The starting design is a nanobody that lies along an exposed strand of human grifin, gripping it mainly with its long CDR3 loop.

Target: MAVQSKAFCAGGLAPGWKLLVQGHADSGEDRFETNFLLETGDIAFHIKPRFSSATVVGNAFQYGRWGPEQVSSIFPLAPGEPFEIEVSWDAEHFHVYAPEHKVLQFPCRQRPLGATTRVRVLSDHCLAQVELAKRGLSWGDRGY

Starting nanobody: QVQLVESGGGLVQPGGSLRLSCAASGFTFDNLDDNWVRQPPGKGLEWVSDIKWDGGEKTYADSVEGRFTIIRDNDKKMVYLQMTSLKTEDTAVYYCARGRRYILDGRVVVIIHYEGQGTQVTVSS

The predicted pose of the binder on its target:
């Protein structure tokens, strides 16, 4: 299964940060997902493109189960092509962007956000970049 | 692909010493730093030390500074963590990792691209 990249911050992920992920979609299979994790193993935000339905799914895992899926029909990925996904968050929402697209806005279901300390990116393919930054930094904020 | 294998863990008494080894294999030219991170029982990952890819600058977490030394041997493709004056709080699974460490809003952020399976260090009397 997938090669992992991780980001962690023991003090917690702060509102106003973003995650930038760049890579290459090798095939049309569902082989990419990103999970924002708490120390408990709960998932504050799960994002997964589904090539089979050409949708991007957001969800959370808490209290031992998945919540209701939020599904976007904006699918800015193509097999065999490079991709770029930016996830930013504030106290109320996770926001998912791709170049020239707002993909998804997902309400935070679990508080406080500071209990989220890790990001795990699962991908069977090369990831060119995984980085945490402040939202609003010029190098990457305007990649649309 | 880079592979990292840790060794040298074990049981040691408080005040003791231990040297962890990390063998790197696979061919890569990158500018990622070598890191040691650890996971104490029931807790999340904690950054311990890094050494810059050029072998120059070393940094340490406050909790280990003065007790731990990171060492890189480029010819043997080895990274070591020399641990002395061990405390029970140092009990953890230790991972070597290639990635980057930086400060964002005063918080330490670690991005890991490659990591090994880990080696257990237990400090108890």
């Amino acid at each position: 299964m997938a090669v992992q990249s991780k980001a962690f911050c023991a003090g917690g992920l702060a509102p106003g940060w973003k995650l930038l992920v760049q890579g290459h979609a090798d095939s049309g299979e569902d082989r990419f997902e990103t999970n924002f994790l708490l120390e408990t193993g709960d998932i504050a935000f799960h994002i997964k493109p589904r090539f089979s339905s050409a949708t991007v799914v957001g969800n959370a895992f808490q209290y031992g189960r998945w919540g209701p899926e939020q599904v976007s029909s904006i699918f800015p990925l193509a097999p065999g092509e490079p991709f770029e996904i930016e996830v930013s968050w504030d106290a109320e929402h996770f926001h998912v962007y791709a170049p020239e697209h707002k993909v998804l806005q997902f309400p935070c279901r679990q508080r406080p956000l500071g209990a989220t300390t890790r990001v795990r990116v699962l991908s069977d393919h090369c990831l060119a970049q995984v980085e945490l930054a402040k939202r609003g930094l010029s190098w990457g904020d305007r990649g649309y | 692909q880079v592979q990292l294998v840790e060794s040298g863990g074990g049981l040691v008494q408080p005040g003791g010493s231990l040297r962890l080894s990390c063998a790197a294999s696979g061919f890569t030219f990158d500018n990622l730093d070598d890191n040691w991170v650890r996971q104490p029982p029931g807790k999340g990952l904690e950054w311990v030390s890094d050494i810059k890819w050029d072998g120059g600058e070393k940094t340490y977490a406050d909790s280990v500074e003065g007790r731990f030394t990171i060492i890189r041997d480029n010819d043997k493709k080895m990274v070591y963590l020399q641990m002395t004056s061990l405390k029970t709080e140092d009990t953890a699974v230790y991972y070597c990792a290639r990635g980057r460490r930086y400060i964002l809003d005063g918080r330490v952020v670690v991005i890991i691209h490659y990591e090994g399976q880990g080696t257990q260090v237990t400090v108890s009397s």

Numbering is sequential along each chain, not by antibody convention. Binder Val110 and Ile112 form backbone hydrogen bonds with target Phe8 and Lys6, while binder Val37, Leu45 and Trp47 gather around that phenylalanine. Binder Leu104, Asp105, Arg107 and Val109 meet target Trp17. All structures and outcomes here are computed predictions, not measurements.

## Variant 1

Mutating valine 108 to methionine, valine 109 to tryptophan, valine 110 to methionine and isoleucine 111 to tryptophan is expected to reduce affinity. The tryptophans touch more of grifin, but binder Trp47 leaves target Phe8, and binder Tyr102 loses its hydrogen bond to target Leu132. The added bulk may unsettle the surrounding fit.

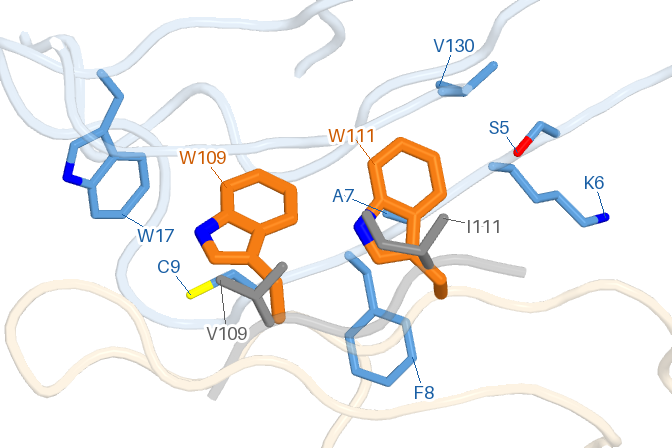
Positions 109 and 111 before (gray) and after (orange) mutation to tryptophan, with target residues including Ala7, Phe8 and Trp17 in blue. Only one of the repeated predictions is pictured each time, with dashes for its possible hydrogen bonds; the text goes by what most predictions agree on, which may be fewer bonds.

## Variant 2

Tyrosine 102 to aspartate, aspartate 105 to leucine and arginine 107 to tyrosine together rank far worse. No reliable pose emerges. The old side chains all made hydrogen bonds, and Asp105 also formed a salt bridge with target Lys134, so lost polar pairing is a plausible cause.

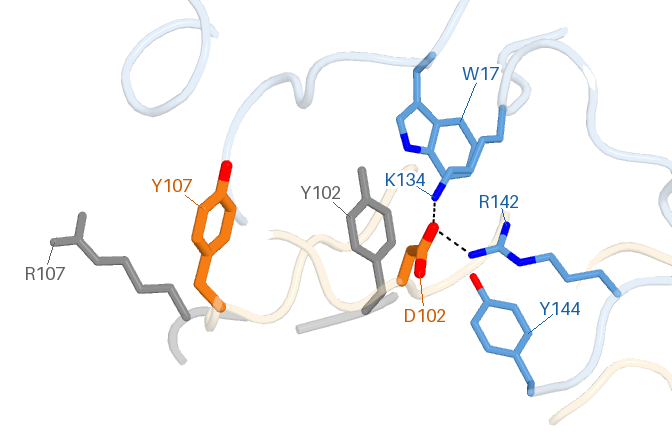
Tyrosine 102 to aspartate and arginine 107 to tyrosine near target Trp17 and Lys134, with the old binder overlaid on the new pose.

## Variant 3

Arginine 101 to valine is predicted to be beneficial and enters the working design. Neither side chain touches grifin consistently, so the contacts do not explain the gain.

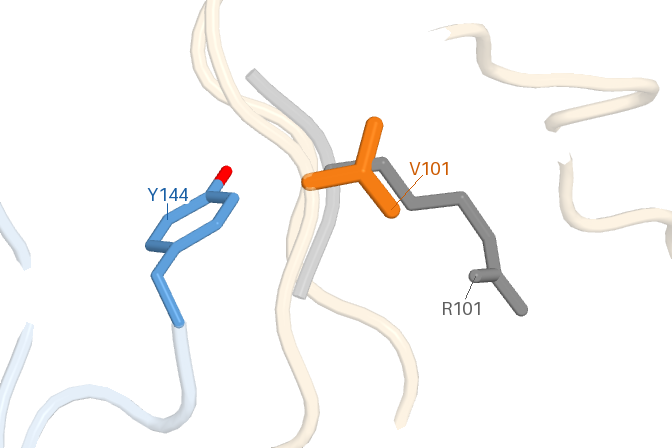
Arginine 101 to valine, with target Tyr144.

## Variant 4

Aspartate 105 to proline severely underperforms in silico. The binder can no longer be placed with confidence. Proline cannot reproduce the carboxylate's hydrogen bond to target Trp17 or its salt bridge to Lys134, and its ring may also distort the loop.

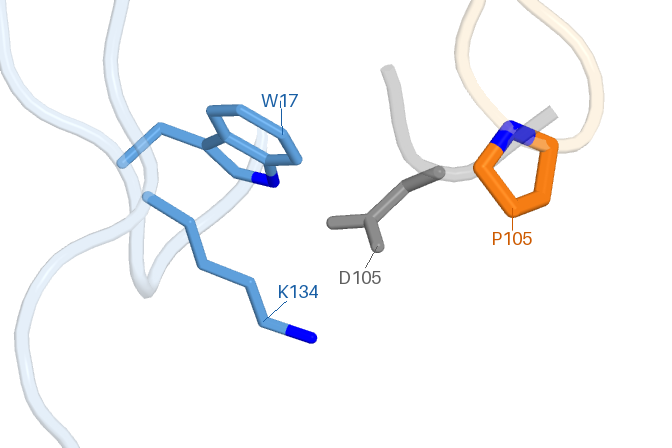
Aspartate 105 to proline beside target Trp17 and Lys134.

## Variant 5

Tyrosine 102 to leucine ranks slightly better and is carried forward. Leucine still rests against target Leu132 but gives up the hydrogen bond to its backbone, suggesting that a nonpolar contact can suffice here.

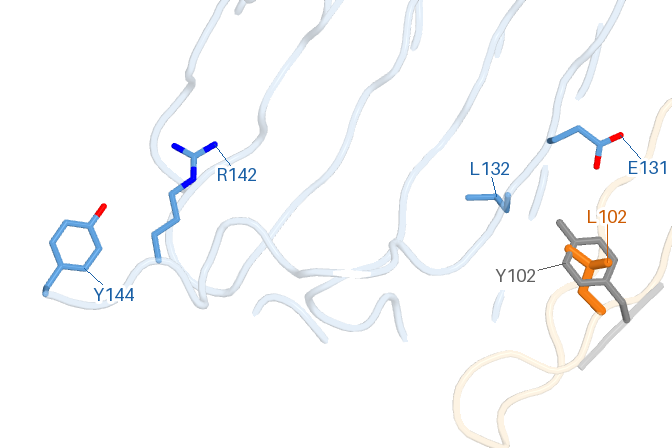
Tyrosine 102 to leucine near target Glu131 and Leu132.

## Variant 6

Valine 110 to histidine is expected to reduce affinity sharply. Valine pairs with the backbone of target Phe8 and lies against that residue, whereas histidine leaves the pose uncertain. A polar ring may be a poor match for this hydrophobic spot.

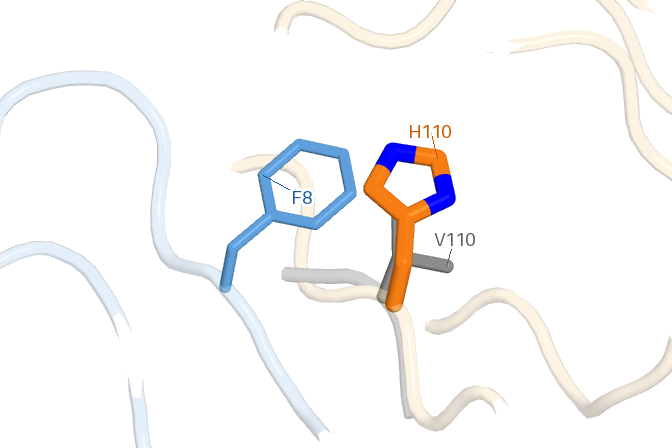
Valine 110 to histidine beside target Phe8.

## Variant 7

Combining aspartate 30 to asparagine, leucine 102 to tyrosine and histidine 113 to tyrosine is predicted to be deleterious. Tyr102 regains its hydrogen bond to target Leu132, Tyr113 makes one to the backbone of target Val130, and position 30 has no stable contact. Binder Arg107 loses its bond to target Gly11, which may contribute, but no single mutation can be blamed.

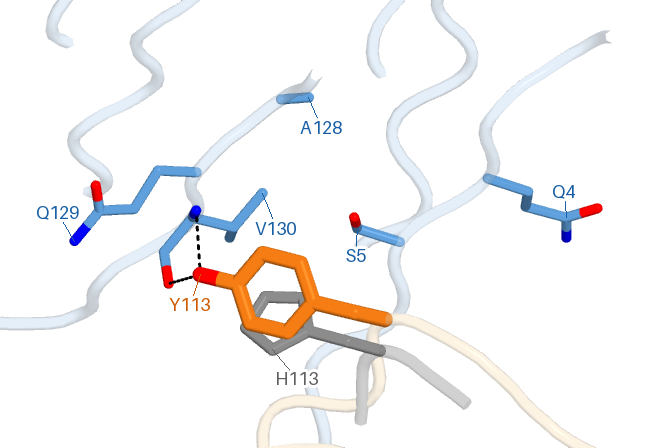
Histidine 113 to tyrosine among target Ser5, Gln129 and Val130.

## Variant 8

Alone, histidine 113 to tyrosine is predicted to be neutral and is not retained. It exchanges a hydrogen bond to target Ser5 for one to the Val130 backbone, and its ring lies against target Ser5 and Gln129. Gains and losses appear to balance.

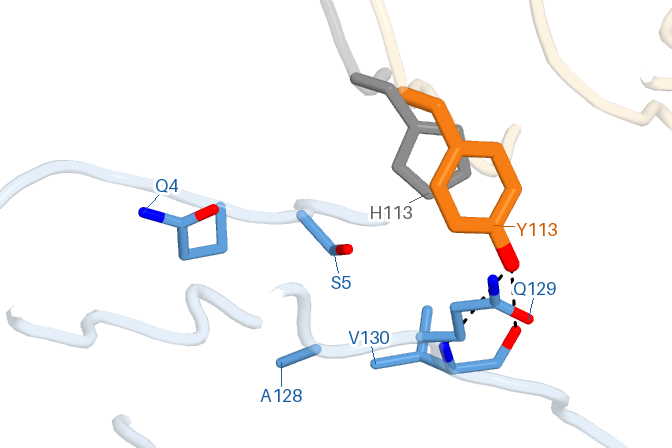
Histidine 113 to tyrosine, with target Ser5, Gln129 and Val130.

## Variant 9

With aspartate 30 to asparagine, leucine 102 to tyrosine, isoleucine 103 to threonine and valine 110 to phenylalanine, the binder underperforms in silico. Tyr102 adds contacts, including target Glu131, while positions 30 and 103 make no lasting ones. Phe110 keeps the backbone pairing, but binder Val37 and Leu45 lose target Phe8, perhaps crowded out by the larger ring.

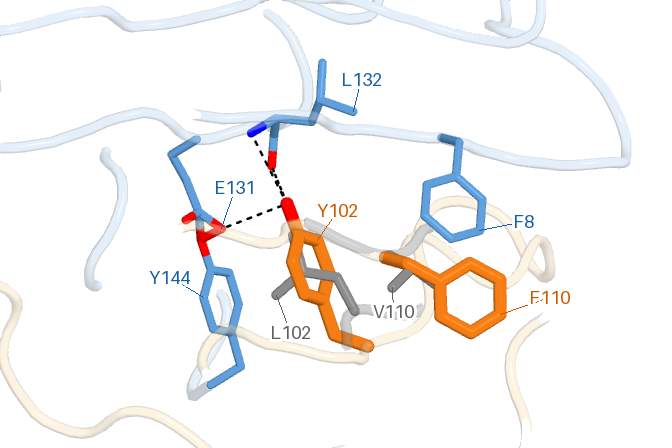
Valine 110 to phenylalanine and leucine 102 to tyrosine, with target Phe8, Glu131 and Leu132.

## Variant 10

Asparagine 31 to aspartate, leucine 102 to tyrosine, isoleucine 103 to threonine and histidine 113 to tyrosine are together expected to enhance affinity. All four join the working design. The tyrosines bond to the backbone at target Leu132 and Val130, and binder Leu104 and Val109 recover contacts with target Lys134 and Leu132, respectively. Variant 7 has both tyrosines too, so the difference seems to involve positions 30, 31 or 103, although none steadily touches grifin.

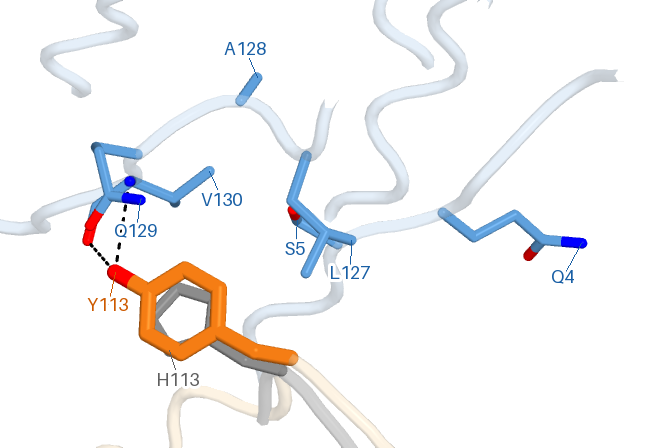
Histidine 113 to tyrosine near target Ser5, Leu127, Gln129 and Val130.

## Variant 11

Leucine 104 to tryptophan, aspartate 105 to glutamate, valine 110 to methionine and isoleucine 111 to glutamine rank far worse as a set. Without a dependable pose, the cause is unclear. Larger side chains may not fit around target Trp17 and Lys134, and glutamine brings a polar group where isoleucine met target Ala7 and Val130.

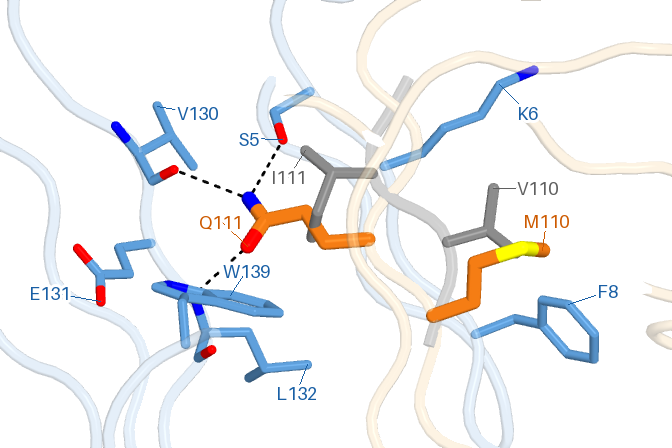
Isoleucine 111 to glutamine and valine 110 to methionine, with target Lys6, Phe8 and Val130.

## Variant 12

Valine 110 to alanine is expected to leave affinity about unchanged, so valine stays. Alanine preserves both the backbone pairing and the contact with target Phe8, suggesting that little bulk is needed here.

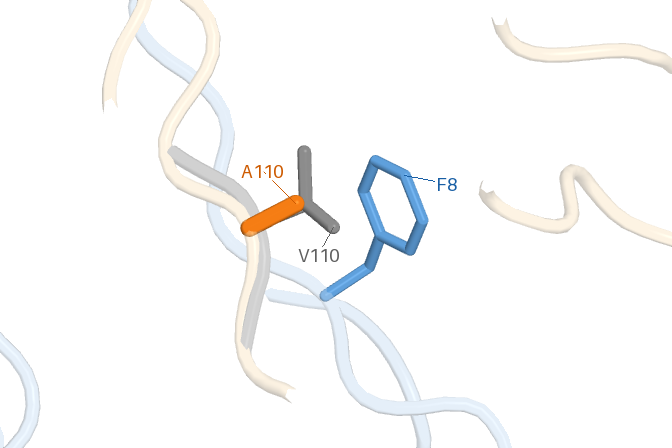
Valine 110 to alanine beside target Phe8.

## Variant 13

Arginine 107 to serine is predicted to be strongly deleterious, and the binding mode becomes uncertain. Arginine stretches along target Cys9 and Trp17 and donates hydrogen bonds to the backbone of target Gly11 and Gly12. Serine is probably too short to do the same.

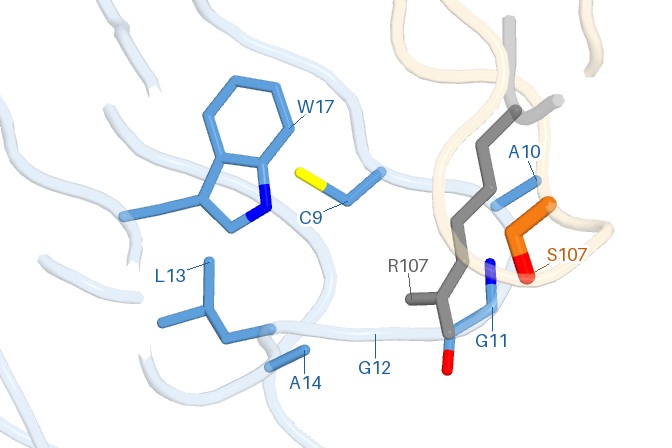
Arginine 107 to serine near target Cys9, Gly11, Gly12 and Trp17.

## Variant 14

A large loss of affinity is expected from leucine 104 to glutamate, arginine 107 to glutamine and valine 110 to leucine. No convincing complex is modelled. Besides removing the arginine, the set puts a charge where leucine lay against target Trp17 and Leu132, and either could be costly.

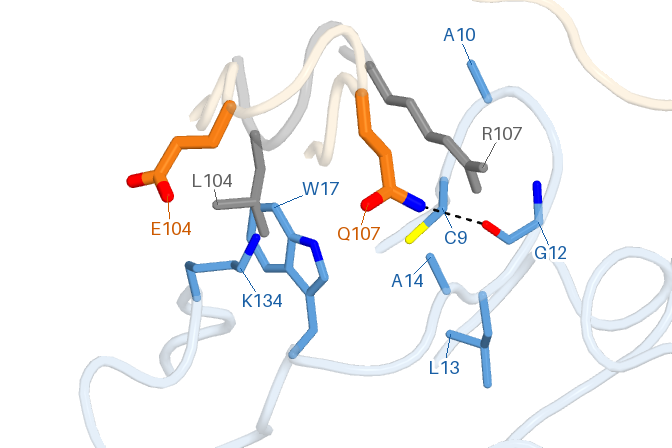
Arginine 107 to glutamine and leucine 104 to glutamate, with target Gly12, Trp17 and Lys134.

## Variant 15

Changing arginine 107 to phenylalanine, valine 110 to leucine and tyrosine 113 to aspartate ranks far worse, with the pose unresolved. Phenylalanine cannot donate arginine's hydrogen bonds, and aspartate lacks the ring that met target Ser5 and Gln129, but the individual effects cannot be separated.

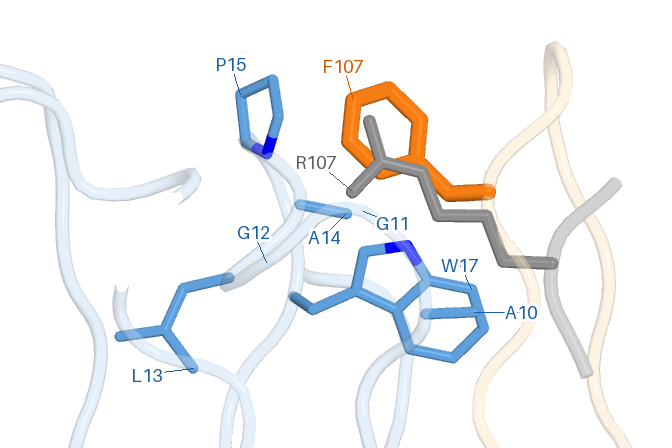
Arginine 107 to phenylalanine near target Gly11, Gly12 and Trp17.

## Variant 16

The combination of aspartate 34 to serine, tryptophan 53 to glycine and glycine 55 to threonine outperforms the working design in silico and is adopted. None of these positions holds a stable contact before or after, so any effect is presumably indirect.

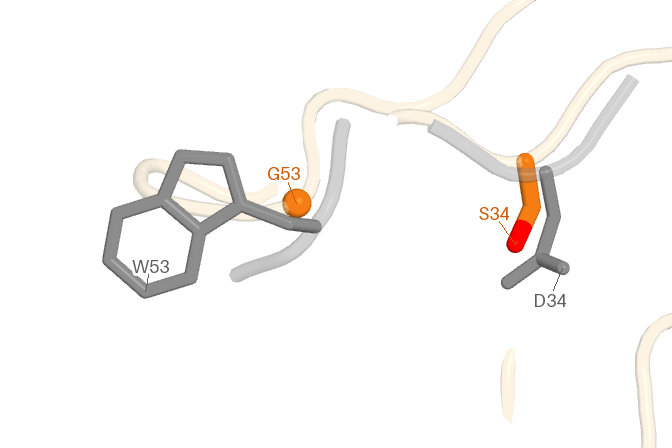
Aspartate 34 to serine and tryptophan 53 to glycine, with no target residue close enough to draw.

## Variant 17

Isoleucine 112 to aspartate is expected to reduce affinity greatly. Backbone pairing with target Lys6 survives and a hydrogen bond to target Ser5 appears, but both this position and binder Leu45 lose target Phe8. New polar contacts apparently cannot replace the hydrophobic cover of that ring.

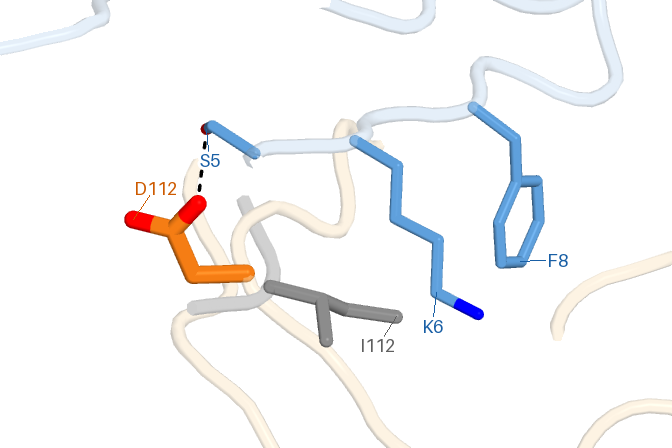
Isoleucine 112 to aspartate beside target Ser5, Lys6 and Phe8.

## The resulting design

Variant 16 is the best overall and ranks far better than the start, with a confidently predicted interface. It carries Asp31, Ser34, Gly53, Thr55, Val101, Thr103 and Tyr113, and position 102 is again tyrosine.

Final sequence: QVQLVESGGGLVQPGGSLRLSCAASGFTFDDLDSNWVRQPPGKGLEWVSDIKGDTGEKTYADSVEGRFTIIRDNDKKMVYLQMTSLKTEDTAVYYCARGRVYTLDGRVVVIIYYEGQGTQVTVSS

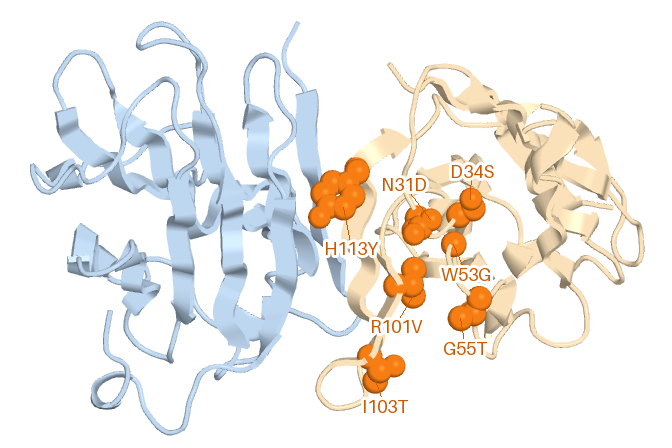
The final complex, with grifin pale blue, the binder pale orange and side chains that differ from the start as orange spheres.

The predictions favor a binder that pairs its backbone with target Lys6 and Phe8 and surrounds the phenylalanine with aliphatic side chains: Val37, Leu45, Ile112 and a small valine or alanine at 110. Around target Trp17, they favor keeping hydrophobic Leu104 and Val109, Asp105 to pair with target Lys134, and Arg107 to reach the backbone of target Gly11 and Gly12. Nonpolar Ile111 and the salt bridge from Glu115 to target Lys6 also persist.

There is more freedom at binder position 102, which accepts leucine or tyrosine, and at 113, which accepts histidine or tyrosine. The clearest predicted gains all include positions outside the steady interface, so these are worth varying while the core is preserved. The predictions argue against proline at 105, shortening Arg107, histidine at 110, aspartate at 112, and enlarging positions 108 to 111 all at once.